Substitutions in a minibinder against a DUF1934 protein

The target is a DUF1934 domain-containing protein from Bacillaceae, and the sequence used may be a single domain of it.

Target sequence: MSVEDKRKPISVLMKTTIRQGDKKEYLSLKGKGNVYVKNGYTYLLFKEIHNDKLNVQTTVKIGEQEATIIRNGDLSMRQIYTVGEKTEGTYRSPYGYWQTSAKTHHCQYEWPANQTSGKLKLKYDYYLQNEPSGTFDVTITIEEENE

The site lies mostly on β-strands, where aromatic and aliphatic side chains are bordered by charged ones. The starting binder is a helical protein of 94 residues.

Starting binder: GFGKEKKLFKKIEKDIESEDLDKKINKVLKNAKELVALLVKEREKMKSPSKEMVELIDKIKDFLDKFVDQWKIKDEVIVTQLLVNLSKLNKALQ

Backbone model:
Amino acid sequence: MSVEDKRKPISVLMKTTIRQGDKKEYLSLKGKGNVYVKNGYTYLLFKEIHNDKLNVQTTVKIGEQEATIIRNGDLSMRQIYTVGEKTEGTYRSPYGYWQTSAKTHHCQYEWPANQTSGKLKLKYDYYLQNEPSGTFDVTITIEEENE
Amino acid sequence: GFGKEKKLFKKIEKDIESEDLDKKINKVLKNAKELVALLVKEREKMKSPSKEMVELIDKIKDFLDKFVDQWKIKDEVIVTQLLVNLSKLNKALQ
């Protein structure tokens, strides 16, 4: 039996707080897809839900003290978040291309074995074209979907 | 001079720095368009507008055109870049 065969349907709510000096901005993003475990990593694979016609498919790879977010479609992104490290990434949109990096302060994943809900928390300082651009506090809430 | 422009600019600056920017964004954009229109009219009336004023007007107009277009996609990197650009513009206007 393969661990890859234990895909579970999920809904995702990603809430981001961006701090830049005294300014704060709040973003939220919903998605629907699946969660599965492979080789000790937890994978979230979901389609982002937008009010417009944006088509974005997202993968979140969750490890110990590390996460990777990959987005493909109308918005493209690849960013590794490793606690205690500054890791490089890329971001592309209709408006441009950015070299990015994240200096990750916190990466914690919890999904208790007898619960239908899990949570990934990320906190990092973000850089666009090597310039400091703000501090991000991200919470990804994952709910099992039951019929 | 420029009483209307200064008052409108302070209103925009206050709203931009608000914790509720998302709720105030349409108001910010409306006031920003009015400010640009006023500044362009002021420039057209001048016989010899300063180079600094012309460049400032152009920077404000360019920023606001990109801000309006990009804010439609309220995604983390786009929003972050807009906030950085807004901070740089505020410094240039002081």

At the outset, the binder's helix 3, helix 4 and the loop between them meet target residues including Y91, Y95, W98, L128 and F136. Nothing here is measured at the bench: all structures and binding outcomes are computed predictions. Each round makes substitutions in the incumbent, the best design so far, and is judged against it.

Round 1. Q70Y replaces a helix 3 glutamine that rests against target Y95. The variant is predicted to bind far worse. No reliable complex emerges, so crowding by the larger ring is only a possible explanation.

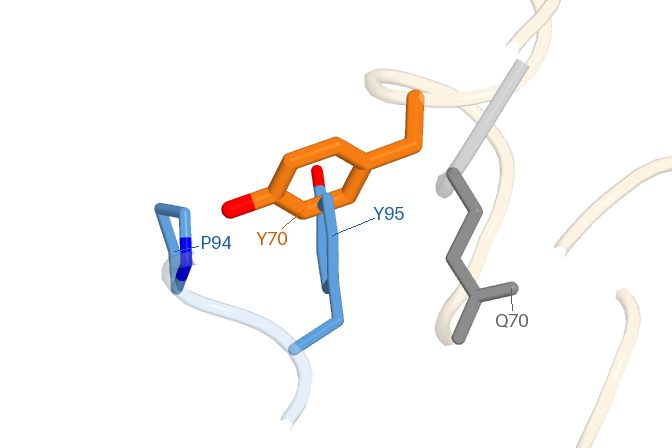
Q70Y overlaid on the incumbent's pose near target P94 and Y95, with the old side chain gray, the new one orange and target residues blue. Throughout, dashed lines are the polar contacts of just the one model drawn; the text goes by what most predictions agree on, which may be fewer bonds.

Round 2. L21M+D22E alters helix 2, where L21 grazes target E25 and D22 has no lasting target contact. The pair is predicted to bind worse. Its placement is uncertain, and the effects of the two longer side chains cannot be separated.

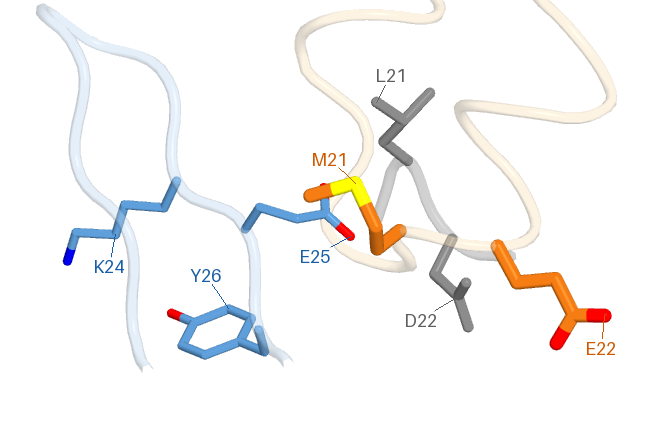
L21M+D22E overlaid on the incumbent's pose, with target K24, E25 and Y26.

Round 3. K88R changes a helix 4 lysine that forms a salt bridge with target E131. The arginine version is predicted to bind worse and has no dependable pose. Since the charge is preserved, side-chain shape may be responsible.

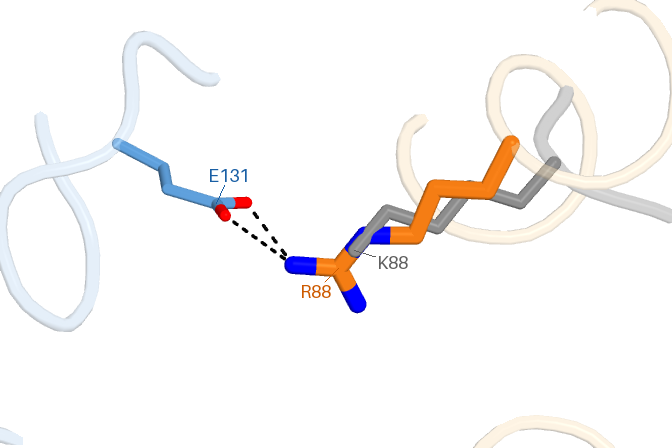
K88R beside target E131.

Round 4. T80W puts tryptophan at a helix 4 position nestled against target L128, S133 and F136. This design is predicted to bind far worse. Its contacts cannot be assigned, but an indole plausibly overfills a space suited to threonine.

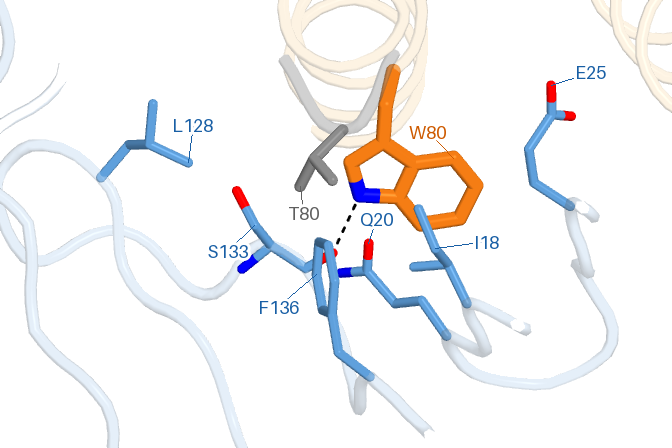
T80W among target I18, Q20, E25, L128, S133 and F136.

Round 5. E19I+D75H replaces two acidic loop residues. Binder E19 only brushes target Y26, whereas D75 pairs with target R71, hydrogen-bonds to target Y91 and touches target L75. Together the substitutions give a design predicted to bind far worse, with no settled pose. Losing the D75 carboxylate is a reasonable suspect, though E19I may contribute.

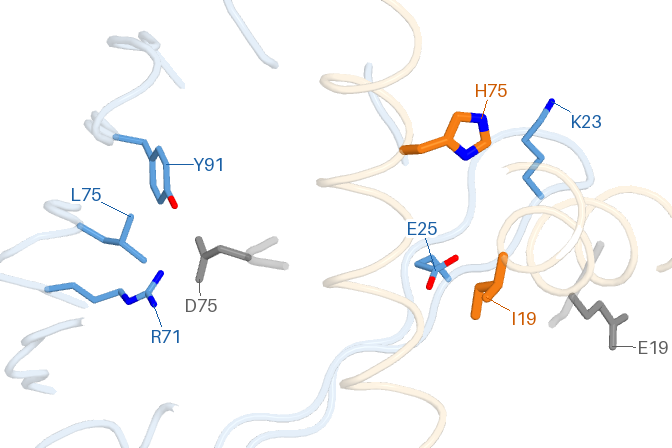
E19I+D75H overlaid on the incumbent's pose, with target K23, E25, R71, L75 and Y91.

Round 6. Q70A+D75N shortens the residue beside target Y95 and neutralizes the partner of target R71. The result is predicted to bind far worse, and its arrangement is unclear. Asparagine keeps aspartate's size but cannot form a salt bridge, which may matter, although neither substitution is tested alone.

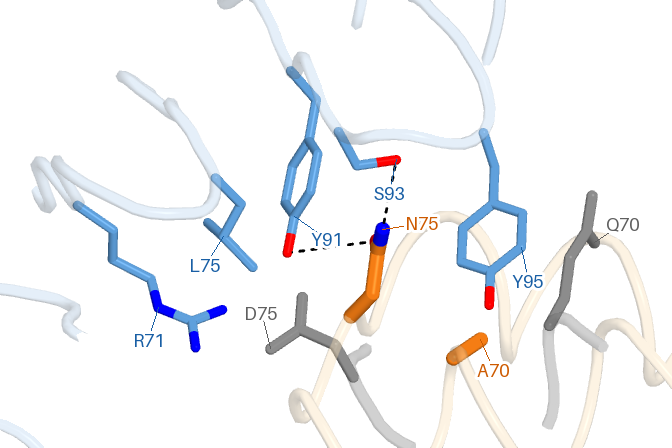
Q70A+D75N with target R71, L75, Y91, S93 and Y95.

Round 7. D22Y places an aromatic ring on helix 2, where the aspartate has no persistent target partner. It is predicted to bind far worse. No trustworthy pose results, and the original contacts do not explain the loss.

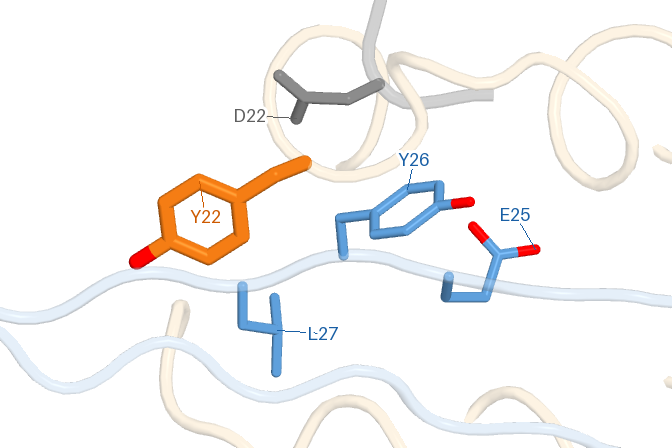
D22Y near target E25, Y26 and L27.

Round 8. L21R introduces a positive charge where helix 2 lightly touches target E25. The variant is predicted to bind worse and cannot be placed reliably. A nearby opposite charge is evidently no guarantee of improvement, perhaps because a hydrophobic residue here helps the binder's own packing.

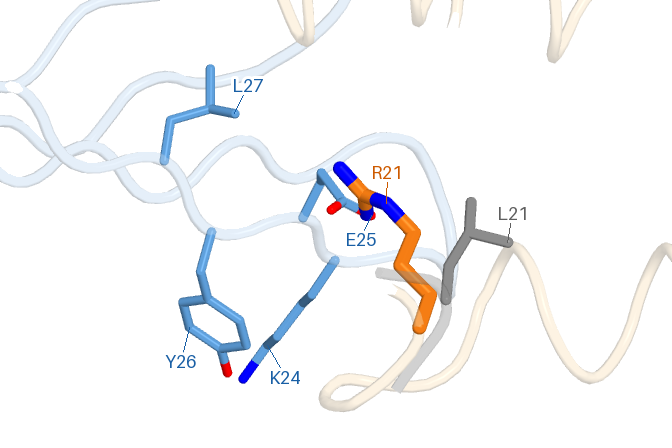
L21R overlaid on the incumbent's pose, with target K24, E25, Y26 and L27.

Round 9. E76Y+V77Y changes the start of helix 4, where E76 touches target F136 and V77 sits among target Y91, W98, Y126 and L128. The double tyrosine is predicted to bind far worse. Its geometry is unresolved, and either crowding at position 77 or the loss of the acid at 76 could be responsible.

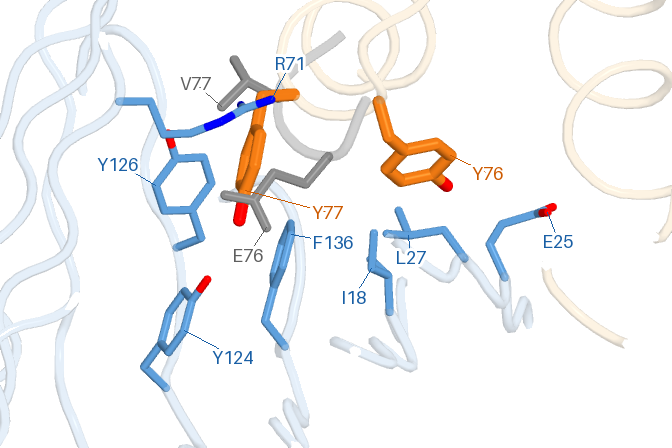
E76Y+V77Y with target residues including L27, R71, Y124, Y126 and F136.

Round 10. E17V+D75S replaces a helix 1 glutamate that skims target K23, along with the loop aspartate that engages target R71 and Y91. This combination is predicted to bind far worse and lacks a convincing pose. Every D75 replacement has fared badly, which suggests a role for the carboxylate, but each came with a second substitution.

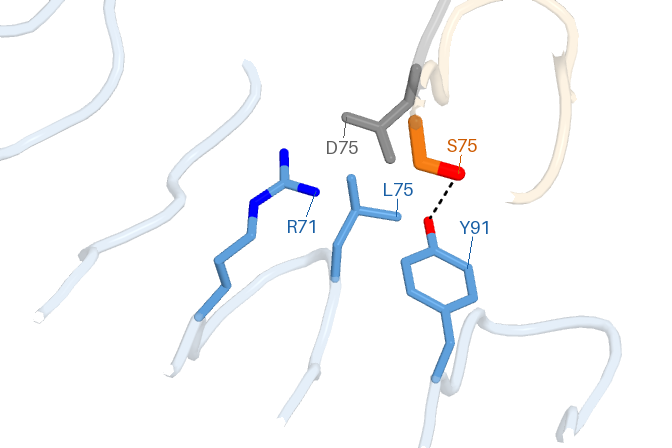
D75S with target R71, L75 and Y91.

Round 11. L21I+Q70K, again made in the starting design, changes the leucine at the edge of target E25 and the glutamine against target Y95. The variant is predicted to bind far better and becomes the incumbent. Neither new residue holds a steady target contact, but the binder shifts on the site. Binder I25 now lies against target Y95, binder N26 hydrogen-bonds to that tyrosine's backbone, and binder K33 pairs with target E131. Meanwhile, binder I73 leaves target L54 and L75, and binder D75 loses its salt bridge to target R71. The gain probably comes indirectly, through helix 2 engaging the target loop, and cannot be assigned to either substitution alone.

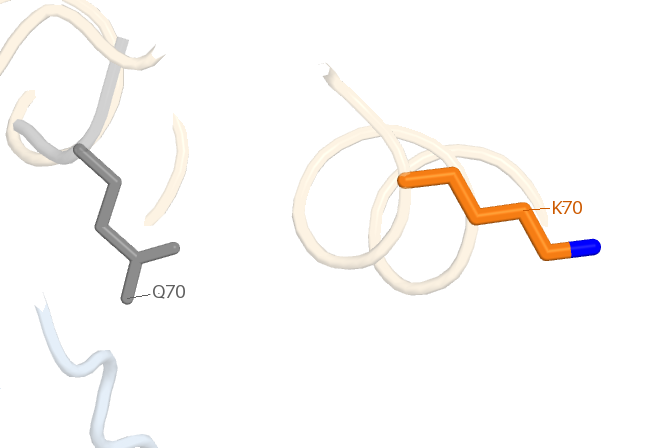
Q70K with the previous binder overlaid on the new pose and no target residue near enough to draw.

Round 12. I73V trims a loop residue that now contacts target D52 and Y95. With just one carbon removed, the design is predicted to bind far worse. No reliable pose remains, hinting that isoleucine's extra reach helps seat the loop.

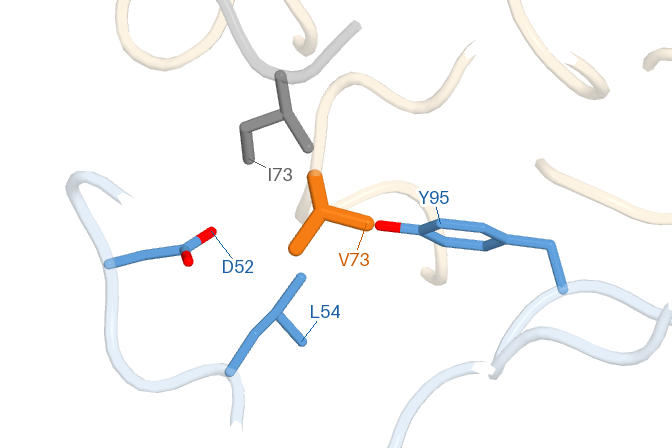
I73V with target D52, L54 and Y95.

Round 13. N90D adds a negative charge to helix 4, where the asparagine makes only glancing contact with target K23. It is predicted to bind better and is carried forward with L21I+Q70K. The aspartate forms a salt bridge with target K23, likely the source of the gain, since it complements the lysine without adding bulk. Elsewhere, binder E76 gains contact with target L27 and F136, while binder K33 parts from target E131 and binder T80 from target F136.

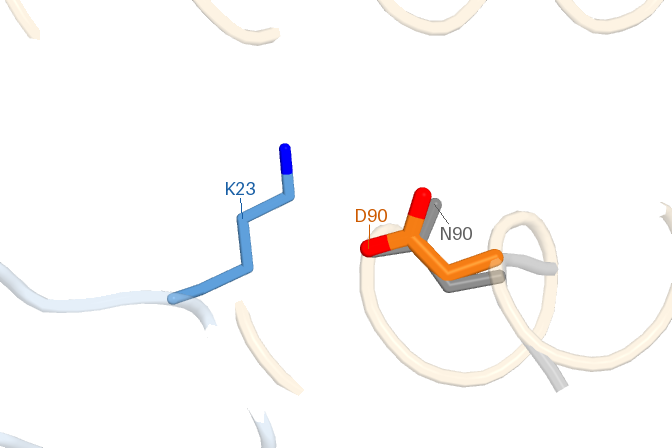
N90D beside target K23.

Round 14. I60V shortens a helix 3 residue with no regular target contact. The variant is predicted to bind worse. Valine also stays off the target, but other contacts rearrange. Binder I73 loses target Y95, and binder K74 loses target E25 and L27. Binder D22, K72 and T80 pick up target Y95, E25 and F136, respectively. Altered packing within the binder may be displacing its loop.

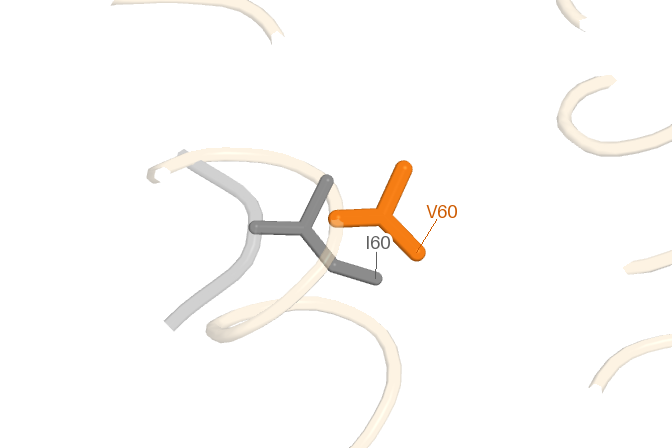
I60V, with no target residue close enough to show.

Round 15. F67N makes a helix 3 phenylalanine polar, at another position without a stable target partner. This design is predicted to bind worse. The asparagine finds no partner either. Binder V79 gains target I18, but binder V68 and K74 lose their interactions with target E25, and binder W71 leaves target Y95. The phenyl ring probably supports these interface residues from within the binder.

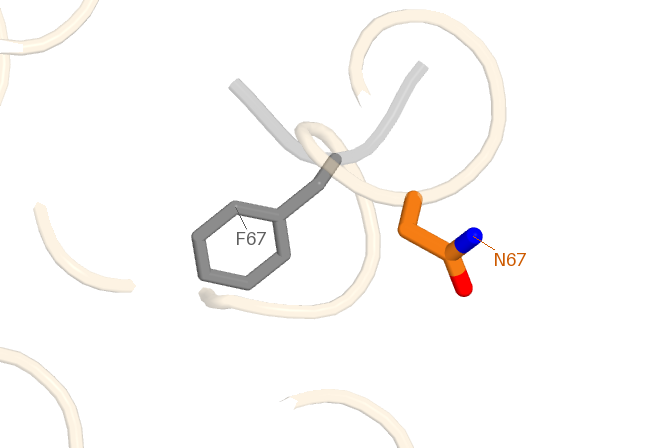
F67N, with no target residue within drawing range.

Round 16. K74E reverses the charge of a loop lysine that pairs with target E25 and leans on target L27. The glutamate version is predicted to bind worse, so the incumbent stands. The salt bridge disappears and only a faint contact with target L27 survives. Binder I73 also loses target Y95, and binder E76 loses target L27. Repulsion from target E25 plausibly unsettles the loop.

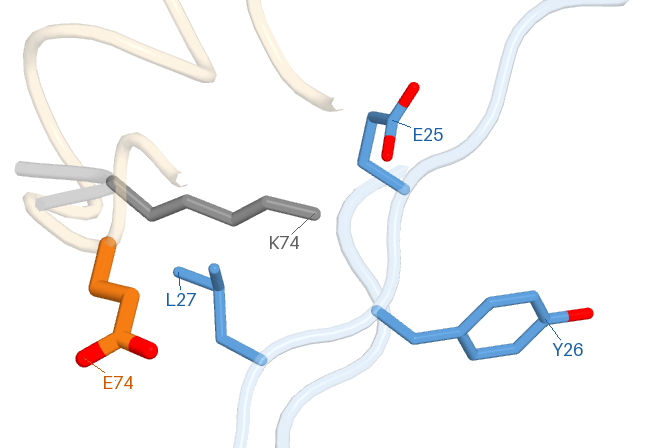
K74E with target E25, Y26 and L27.

The best design overall comes from round 13 and carries L21I+Q70K+N90D. It is predicted to bind far better than the start, and its interface is modelled with confidence.

Final binder: GFGKEKKLFKKIEKDIESEDIDKKINKVLKNAKELVALLVKEREKMKSPSKEMVELIDKIKDFLDKFVDKWKIKDEVIVTQLLVNLSKLDKALQ

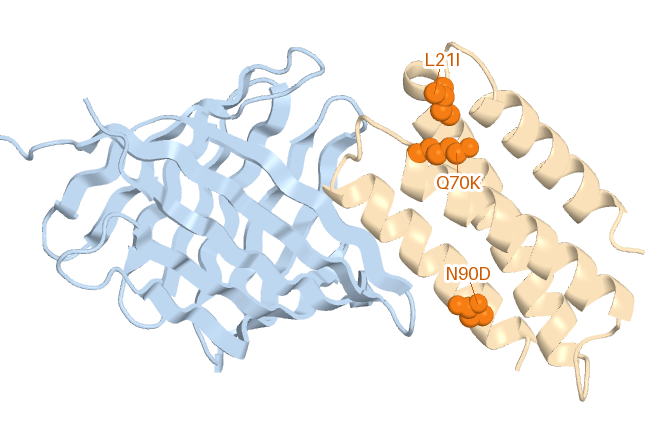
The whole final complex, with the target pale blue, the binder pale orange and the side chains of L21I+Q70K+N90D as orange spheres.

The predictions favor a binder that surrounds target Y95, here using I25, N26, W71, I73, D75 and I78. This arrangement goes with isoleucine at binder position 21 and lysine at 70, taken as a pair. Along the target's strands, compact side chains appear to fit best: binder V77 against target Y91, W98 and L128, and binder T80 against target L128 and S133. In the binder's loop, position 73 favors isoleucine over valine, and aspartate at 75 supplies hydrogen bonds to target Y91 and S93.

Around this center, the predictions favor complementary charges: acids at binder positions 65 and 90 for target K23, lysine at 74 for target E25, and glutamate at 76 for target R71. They disfavor large aromatics at binder positions 22, 70 and 80, or at 76 and 77 together, although these were tried only in the starting design. They also argue against reversing the charge of binder K74 and against shrinking binder I60 or F67, which seem to support the interface without being part of it.